The starting design is a 70-residue minibinder that lays its first strand alongside an exposed strand of its target, the large ribosomal subunit protein uL6 of Spiroplasma citri, while its helix covers the neighboring loops.

Target: MSRIGNRELKIPVGLEVTIQPNNVIVKGVKGQLEQTIPSVITVVAKEGVVTTTRANDVKHSKQLHGTINSLIQGMLEGVSKGFKKELEINGVGYRAALVGDKLTLSLGYSHPVEYKIPQGITITLPKPTQIIVEGISKQLVGEVAANIRNYRKPEPYKGKGVKYKNEHIIRKEGKSAGK

Starting design: GKIGEVKIKSEPAPGGRVNFTIRVFDENGEPIIPPFPRRVKFKDYYRELRRTVRRAVREAEEELRRRANQ

A model of the two together, with the target as the first chain:
Amino acid sequence: MSRIGNRELKIPVGLEVTIQPNNVIVKGVKGQLEQTIPSVITVVAKEGVVTTTRANDVKHSKQLHGTINSLIQGMLEGVSKGFKKELEINGVGYRAALVGDKLTLSLGYSHPVEYKIPQGITITLPKPTQIIVEGISKQLVGEVAANIRNYRKPEPYKGKGVKYKNEHIIRKEGKSAGK
Amino acid sequence: GKIGEVKIKSEPAPGGRVNFTIRVFDENGEPIIPPFPRRVKFKDYYRELRRTVRRAVREAEEELRRRANQ
């Protein structure tokens, strides 16, 4: 059996959890998430807490069991604490701004890049060179952060572009030799 | 019938306590049993939640059996 799939899922204080045969709904201060559960996996209030079980031990069912258990754990975290990714912009004149429901990026192209902020995502700019992406869906937060970074990934010579806060940039020495 | 839904709602309460309620519904969305409200200290929360959910589910199953035998 998968060790992750057998983990007892504890419900934090301040949530509302709805358990149905093939569906789980969680509500918290940060919002609401819903997940359909494949028929080979069962979510039950067993031993007084949310647990997952599977119909068989076939390899695919074991993999799916662990994935669903981890997904539900992320849902509980997301609606209670939320998820966050931080991005940094490096480069002279490179900056971000919020205009309505769009993130506008000046990244050295001939015109600004506009990114429409999806529902369920909050973007804040503590500085014009710092982007914080927050939301209750771990997957969506990760996707949005990656999409923003992809507009101009860090260059290997001067490191100009958009990077994750803790990302280490491998730089080439050839053009930087006179530094 | 069968149990169609179990709802668990919890919230903090004054004095270092937690209020939580268990509701159990049939497949048509109708309550099977009255709600199970509890008010416990934080240190007891997971233990009492586990106990209360187990009892609520058991009582709902007994009620469904009773209805089926009528």

Binder residues Val6, Ile8 and Ser10 form backbone hydrogen bonds with the target's Ile19, Val17, Leu15 and Gly14. From the helix, Phe42, Tyr45 and Tyr46 meet the target's Lys10–Val13 loop, while Arg50 and Val53 lie against its Ala45–Val49 segment. All structures and outcomes here are computed, not measured. Each mutant is compared with the parent sequence, the best design up to that point.

Applied to the parent sequence, Gly16Asn is predicted to be binding-neutral. Neither residue makes steady contact with the target from this binder loop.

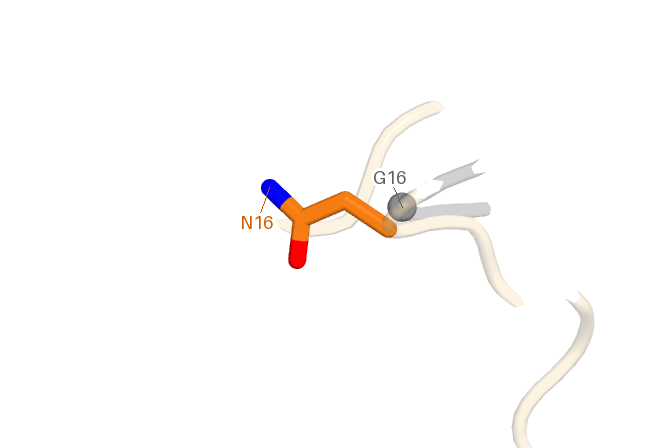
Gly16Asn, with no target residue near enough to draw; close-ups show old side chains in gray, new ones in orange and target residues in blue. The close-ups each come from a single predicted structure, whose polar contacts are dashed; the text goes by what most predictions agree on, which may be fewer bonds.

With Glu5Met, Phe42Trp and Leu49Met, predicted binding is essentially unchanged. Met5 still rests on the target's Thr18 and Gln20 but gives up the hydrogen bond to Gln20. Trp42 covers target Val13 as phenylalanine did, and position 49 remains marginal.

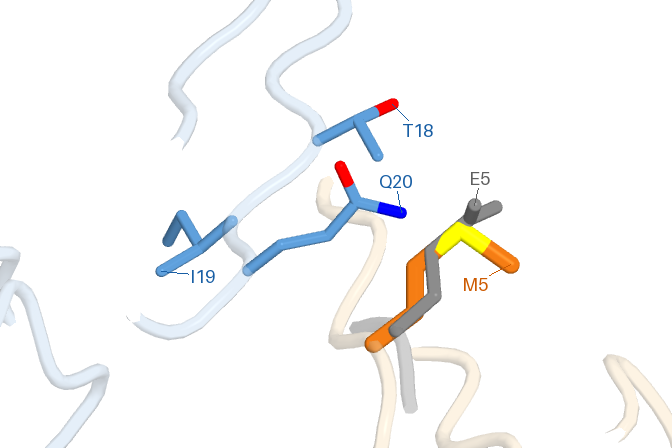
Glu5Met beside target Thr18, Ile19 and Gln20.

The modelled consequence of Lys7Arg, Ile8Lys and Val53Phe is a large loss. The mutant has no reliable placement on the target. Ile8 lay against target Ile11, where a charge would plausibly be unwelcome, and Val53 against Ala45 and Gly48, where a ring may not fit. Neither cause is isolated.

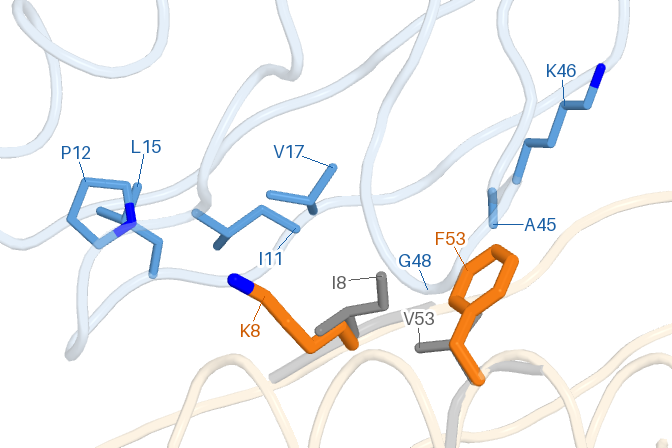
Ile8Lys and Val53Phe overlaid on the parent's pose, near target Ile11, Val17, Ala45 and Gly48.

Together, Arg17Phe, Phe42Lys and Lys43Arg are predicted to favor binding. None of the new side chains touches the target steadily, and position 42 loses its contact with target Val13. Elsewhere, binder Arg54 gains a salt bridge to target Glu47. The effect may be indirect, and no single replacement can be credited. This mutant becomes the parent sequence.

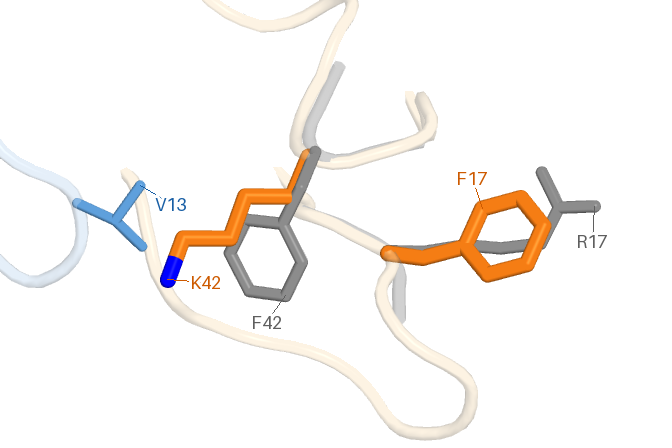
Phe42Lys and Arg17Phe, with target Val13.

With Val53Thr, predicted binding improves. Valine touched the target's Ala45 and Gly48, whereas threonine lies along Lys46, Glu47 and Gly48. Binder Leu49 now reaches Gly48 and Arg54 gains a backbone hydrogen bond with Lys46, although Tyr46 loses contact with target Ile11. Threonine trades a methyl group for a hydroxyl at similar size, which may let the helix settle against the loop's polar backbone. The replacement is carried forward.

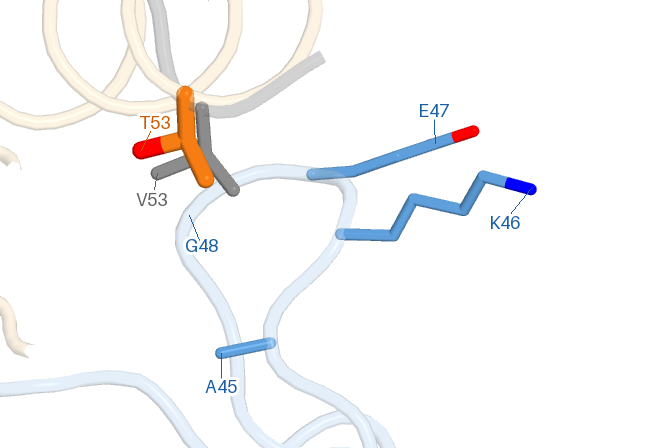
Val53Thr beside target Ala45, Lys46, Glu47 and Gly48.

Val6Ile, Ser10Ala and Thr53Ile make no appreciable difference to modelled complex formation. The backbone pairing survives, though Ala10 lacks serine's additional hydrogen bond to target Gly14. Ile53 touches only target Gly48, and binder Arg50 loses its salt bridge to Glu47, while Tyr46 gains contacts with target Ile11. Gains and losses may cancel.

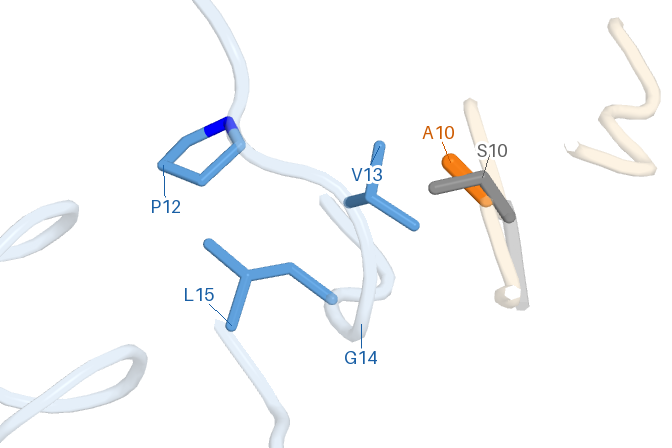
Ser10Ala beside target Pro12, Val13, Gly14 and Leu15.

In combination, Gly4Ser, Val6Ile and Thr53Asp are predicted to be binding-neutral. Position 4 still only grazes the target, and Ile6 reaches its Ala45. Asp53 adds hydrogen bonds to the backbone of target Glu47 and Gly48, but binder Arg54 loses its backbone bond to target Lys46, and Val57 its contact with that residue. The new bonds bring no net advantage.

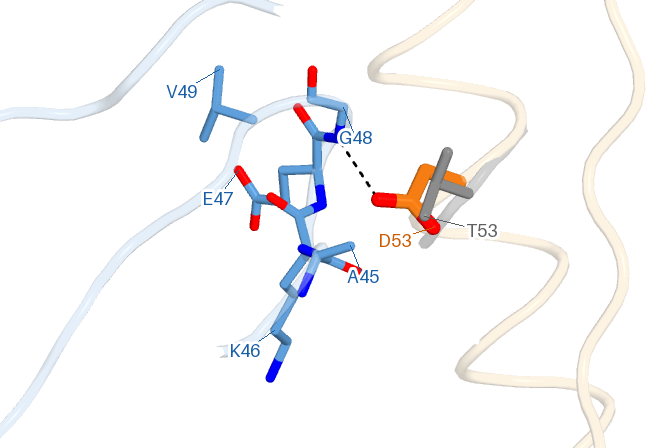
Thr53Asp beside the target's Ala45–Val49 segment.

Val6Ile, Arg50Lys and Val57Leu leave predicted binding about level with the parent sequence. Ile6 adds packing against target Ile19 and Ala45, and Leu57 meets Lys46 as valine did. Lys50 stays against target Glu47 without arginine's salt bridge, and binder Arg54 again loses its backbone bond.

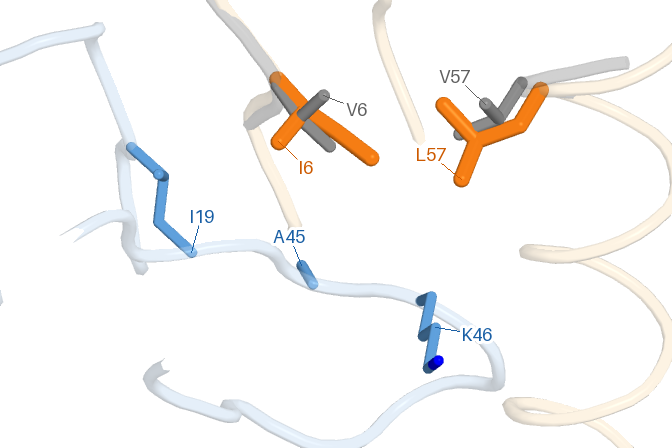
Val6Ile and Val57Leu near target Ile19, Ala45 and Lys46.

For Ser10Met, the computed result is a large loss, with no dependable bound arrangement. Serine sat at the end of the paired strand, bonded to target Gly14 and Leu15. Since alanine is tolerated here in an earlier mutant, the likely problem is methionine's bulk rather than the missing hydroxyl.

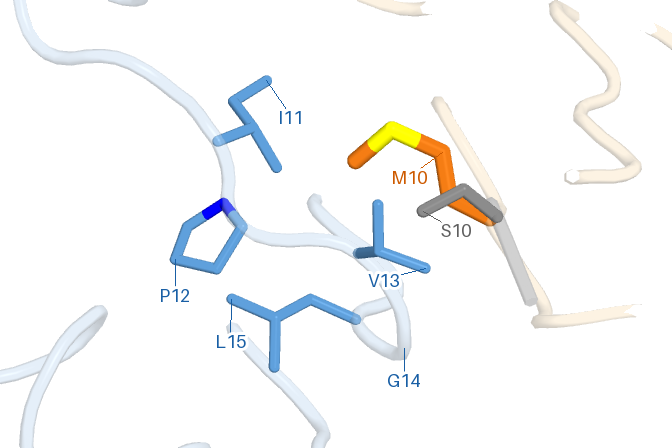
Ser10Met beside target residues Ile11 through Leu15.

Applied to the parent sequence, Arg50Tyr is predicted to disfavor binding strongly. Tyrosine touches target Glu47 but cannot form the salt bridge. Binder Thr53 also loses contact with target Lys46 and Glu47, and Arg54 loses its backbone bond. Lysine is tolerated without that bridge, so the loss more likely reflects a rigid, uncharged ring unsettling the helix against this loop.

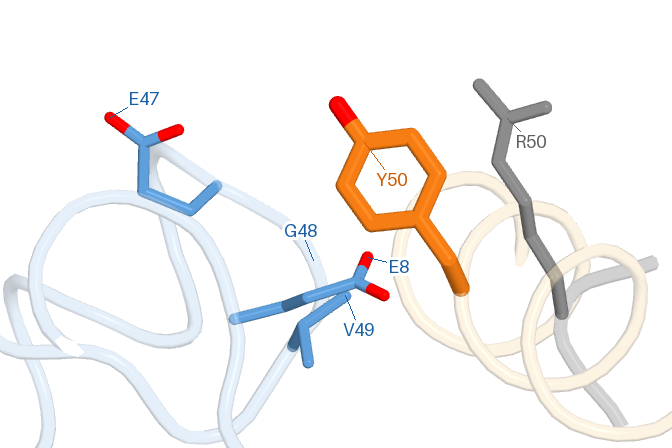
Arg50Tyr near target Glu8, Glu47, Gly48 and Val49.

With Lys9Tyr, Leu49Gln and Thr53His, predicted binding is much weaker. Lys9 rested on target Glu16, and Leu49 and Thr53 on the loop around Gly48, but the mutant cannot be positioned with confidence. This is another ring at position 53, which suggests crowding, although the other replacements may contribute.

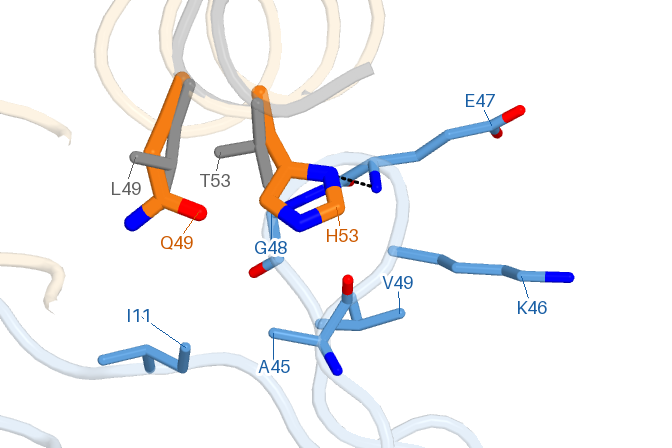
Thr53His and Leu49Gln near target Ile11 and the Ala45–Val49 segment.

The modelled effect of Lys9Pro is a loss. Proline still touches target Glu16, and binder Ser10 even gains a hydrogen bond to the backbone of target Leu15, so the contacts do not explain the result. Proline's constrained backbone may suit the strand poorly, and it removes a positive charge beside a glutamate.

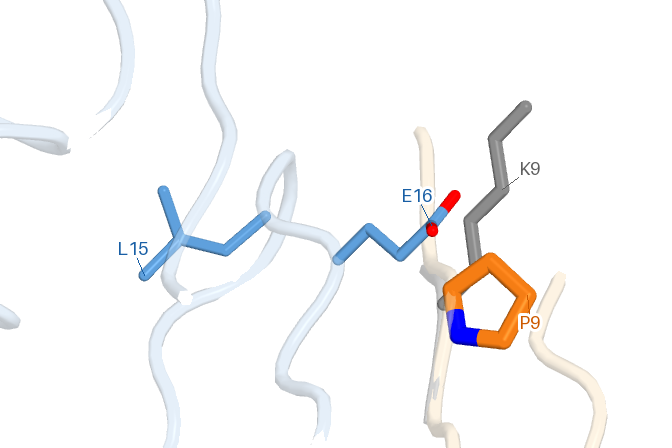
Lys9Pro beside target Leu15 and Glu16.

Together, Glu11Asp, Tyr45Leu and Tyr46Asp are predicted to disfavor binding markedly. Position 11 remains peripheral, and Asp46 gains a salt bridge to target Lys10. Leu45, however, loses tyrosine's hydrogen bond to the backbone of target Ile11 and scarcely reaches Val13. The new charge pair apparently cannot make up for removing both rings.

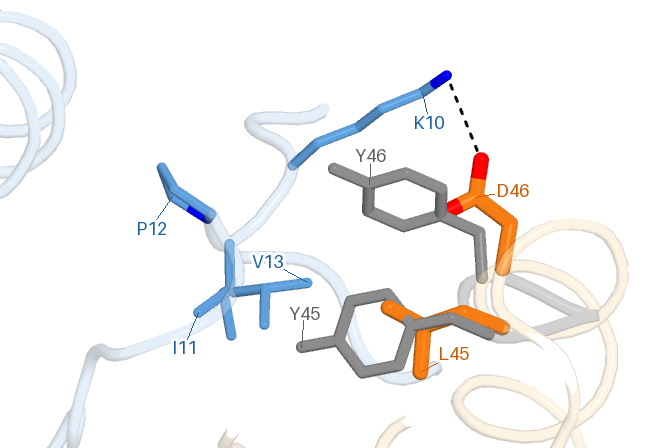
Tyr46Asp and Tyr45Leu beside the target's Lys10–Val13 loop.

With Glu5Tyr, Val6Ile and Tyr46Arg, predicted binding falls far below that of the parent sequence. Tyr5 keeps its packing but loses the hydrogen bond to target Gln20, and Ile6 preserves the strand pairing. Arg46 bonds to the backbone of target Ile11 but brings a positive charge against Lys10, while binder Arg54 loses its backbone bond. Ile6 is tolerated in other mutants, so suspicion falls on Tyr5 or Arg46.

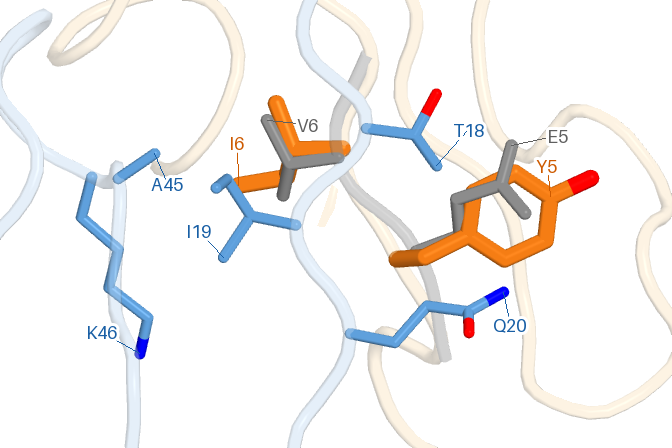
Glu5Tyr and Val6Ile near target Thr18, Ile19, Gln20 and Ala45.

Arg50Lys alone makes little difference to modelled complex formation. Lysine keeps the contact with target Glu47 but not the salt bridge, and binder Arg54 now packs against that glutamate. A long, flexible, positive side chain seems sufficient.

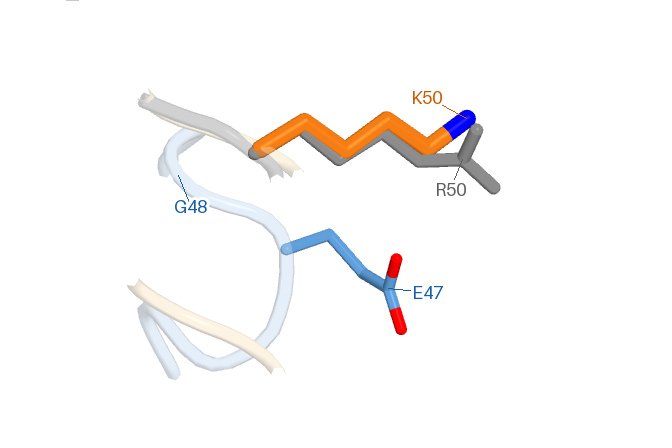
Arg50Lys beside target Glu47 and Gly48.

In combination, Ile8Leu, Pro12Asn and Arg50Thr are predicted to disfavor binding strongly. Leu8 retains its backbone pairing and touches target Ile11, but Asn12 only brushes Val13, which proline covered. Thr50 exchanges the salt bridge for hydrogen bonds to the backbone of target Glu47 and Gly48. Binder Glu5, Lys9 and Thr53 also lose interactions, so the disturbance is widespread and its source uncertain.

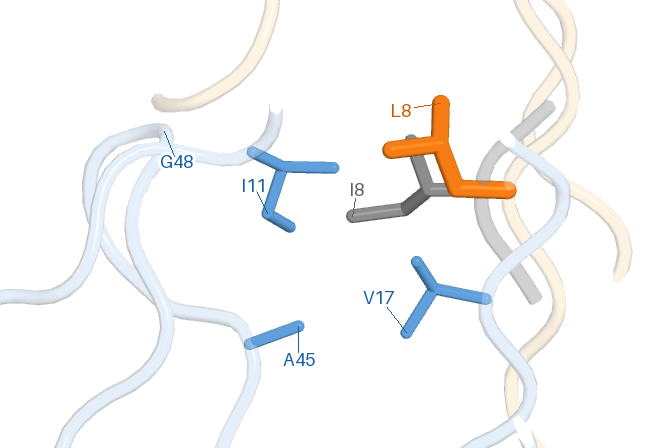
Ile8Leu among target Ile11, Val17, Ala45 and Gly48.

With Glu5Ala, predicted binding is about unchanged. Alanine still touches target Gln20 but gives up the hydrogen bond and the contact with Thr18, while binder Lys7 gains a salt bridge to target Glu16. The glutamate appears dispensable.

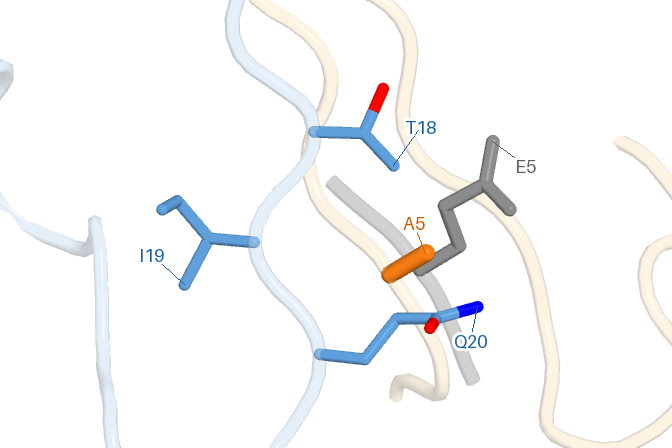
Glu5Ala beside target Thr18, Ile19 and Gln20.

The best design overall carries Arg17Phe, Phe42Lys, Lys43Arg and Val53Thr. It is predicted to bind far better than the starting design, with a confidently modelled interface.

Final design: GKIGEVKIKSEPAPGGFVNFTIRVFDENGEPIIPPFPRRVKKRDYYRELRRTTRRAVREAEEELRRRANQ

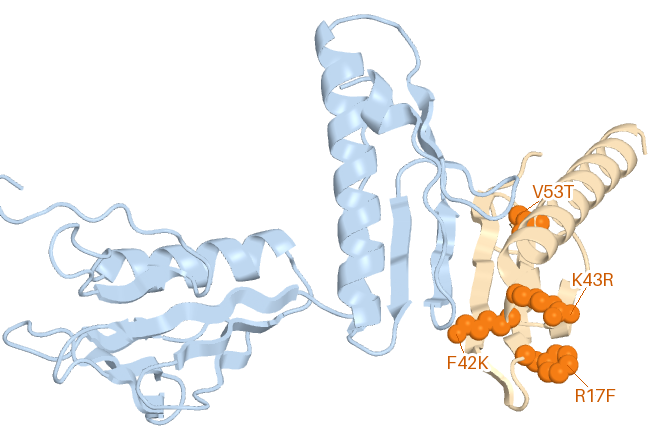
The final complex, with the target in pale blue, the binder in pale orange and side chains that differ from the start as orange spheres.

Against this target, the predictions favor a binder strand that pairs through positions 6, 8 and 10 with the target's Gly14–Ile19 edge. Position 6 accepts valine or isoleucine, position 8 is probably best kept hydrophobic, and position 10 should be small. Position 5 tolerates alanine or methionine. Pro12, Val18 and Tyr45 cover target Val13, and Tyr46 meets Lys10; both tyrosines seem worth keeping, though neither is replaced alone.

Against the target's Lys46–Gly48 loop, the predictions favor arginine or lysine at 50 and a compact residue at 53, with threonine preferred to valine. Binder Arg54 and Glu61 complete this patch with salt bridges to target Glu47 and Lys46, respectively. The predictions argue against methionine at 10, proline at 9 and tyrosine at 50 and, less certainly, against rings at 53 or a charge at 8 or 46.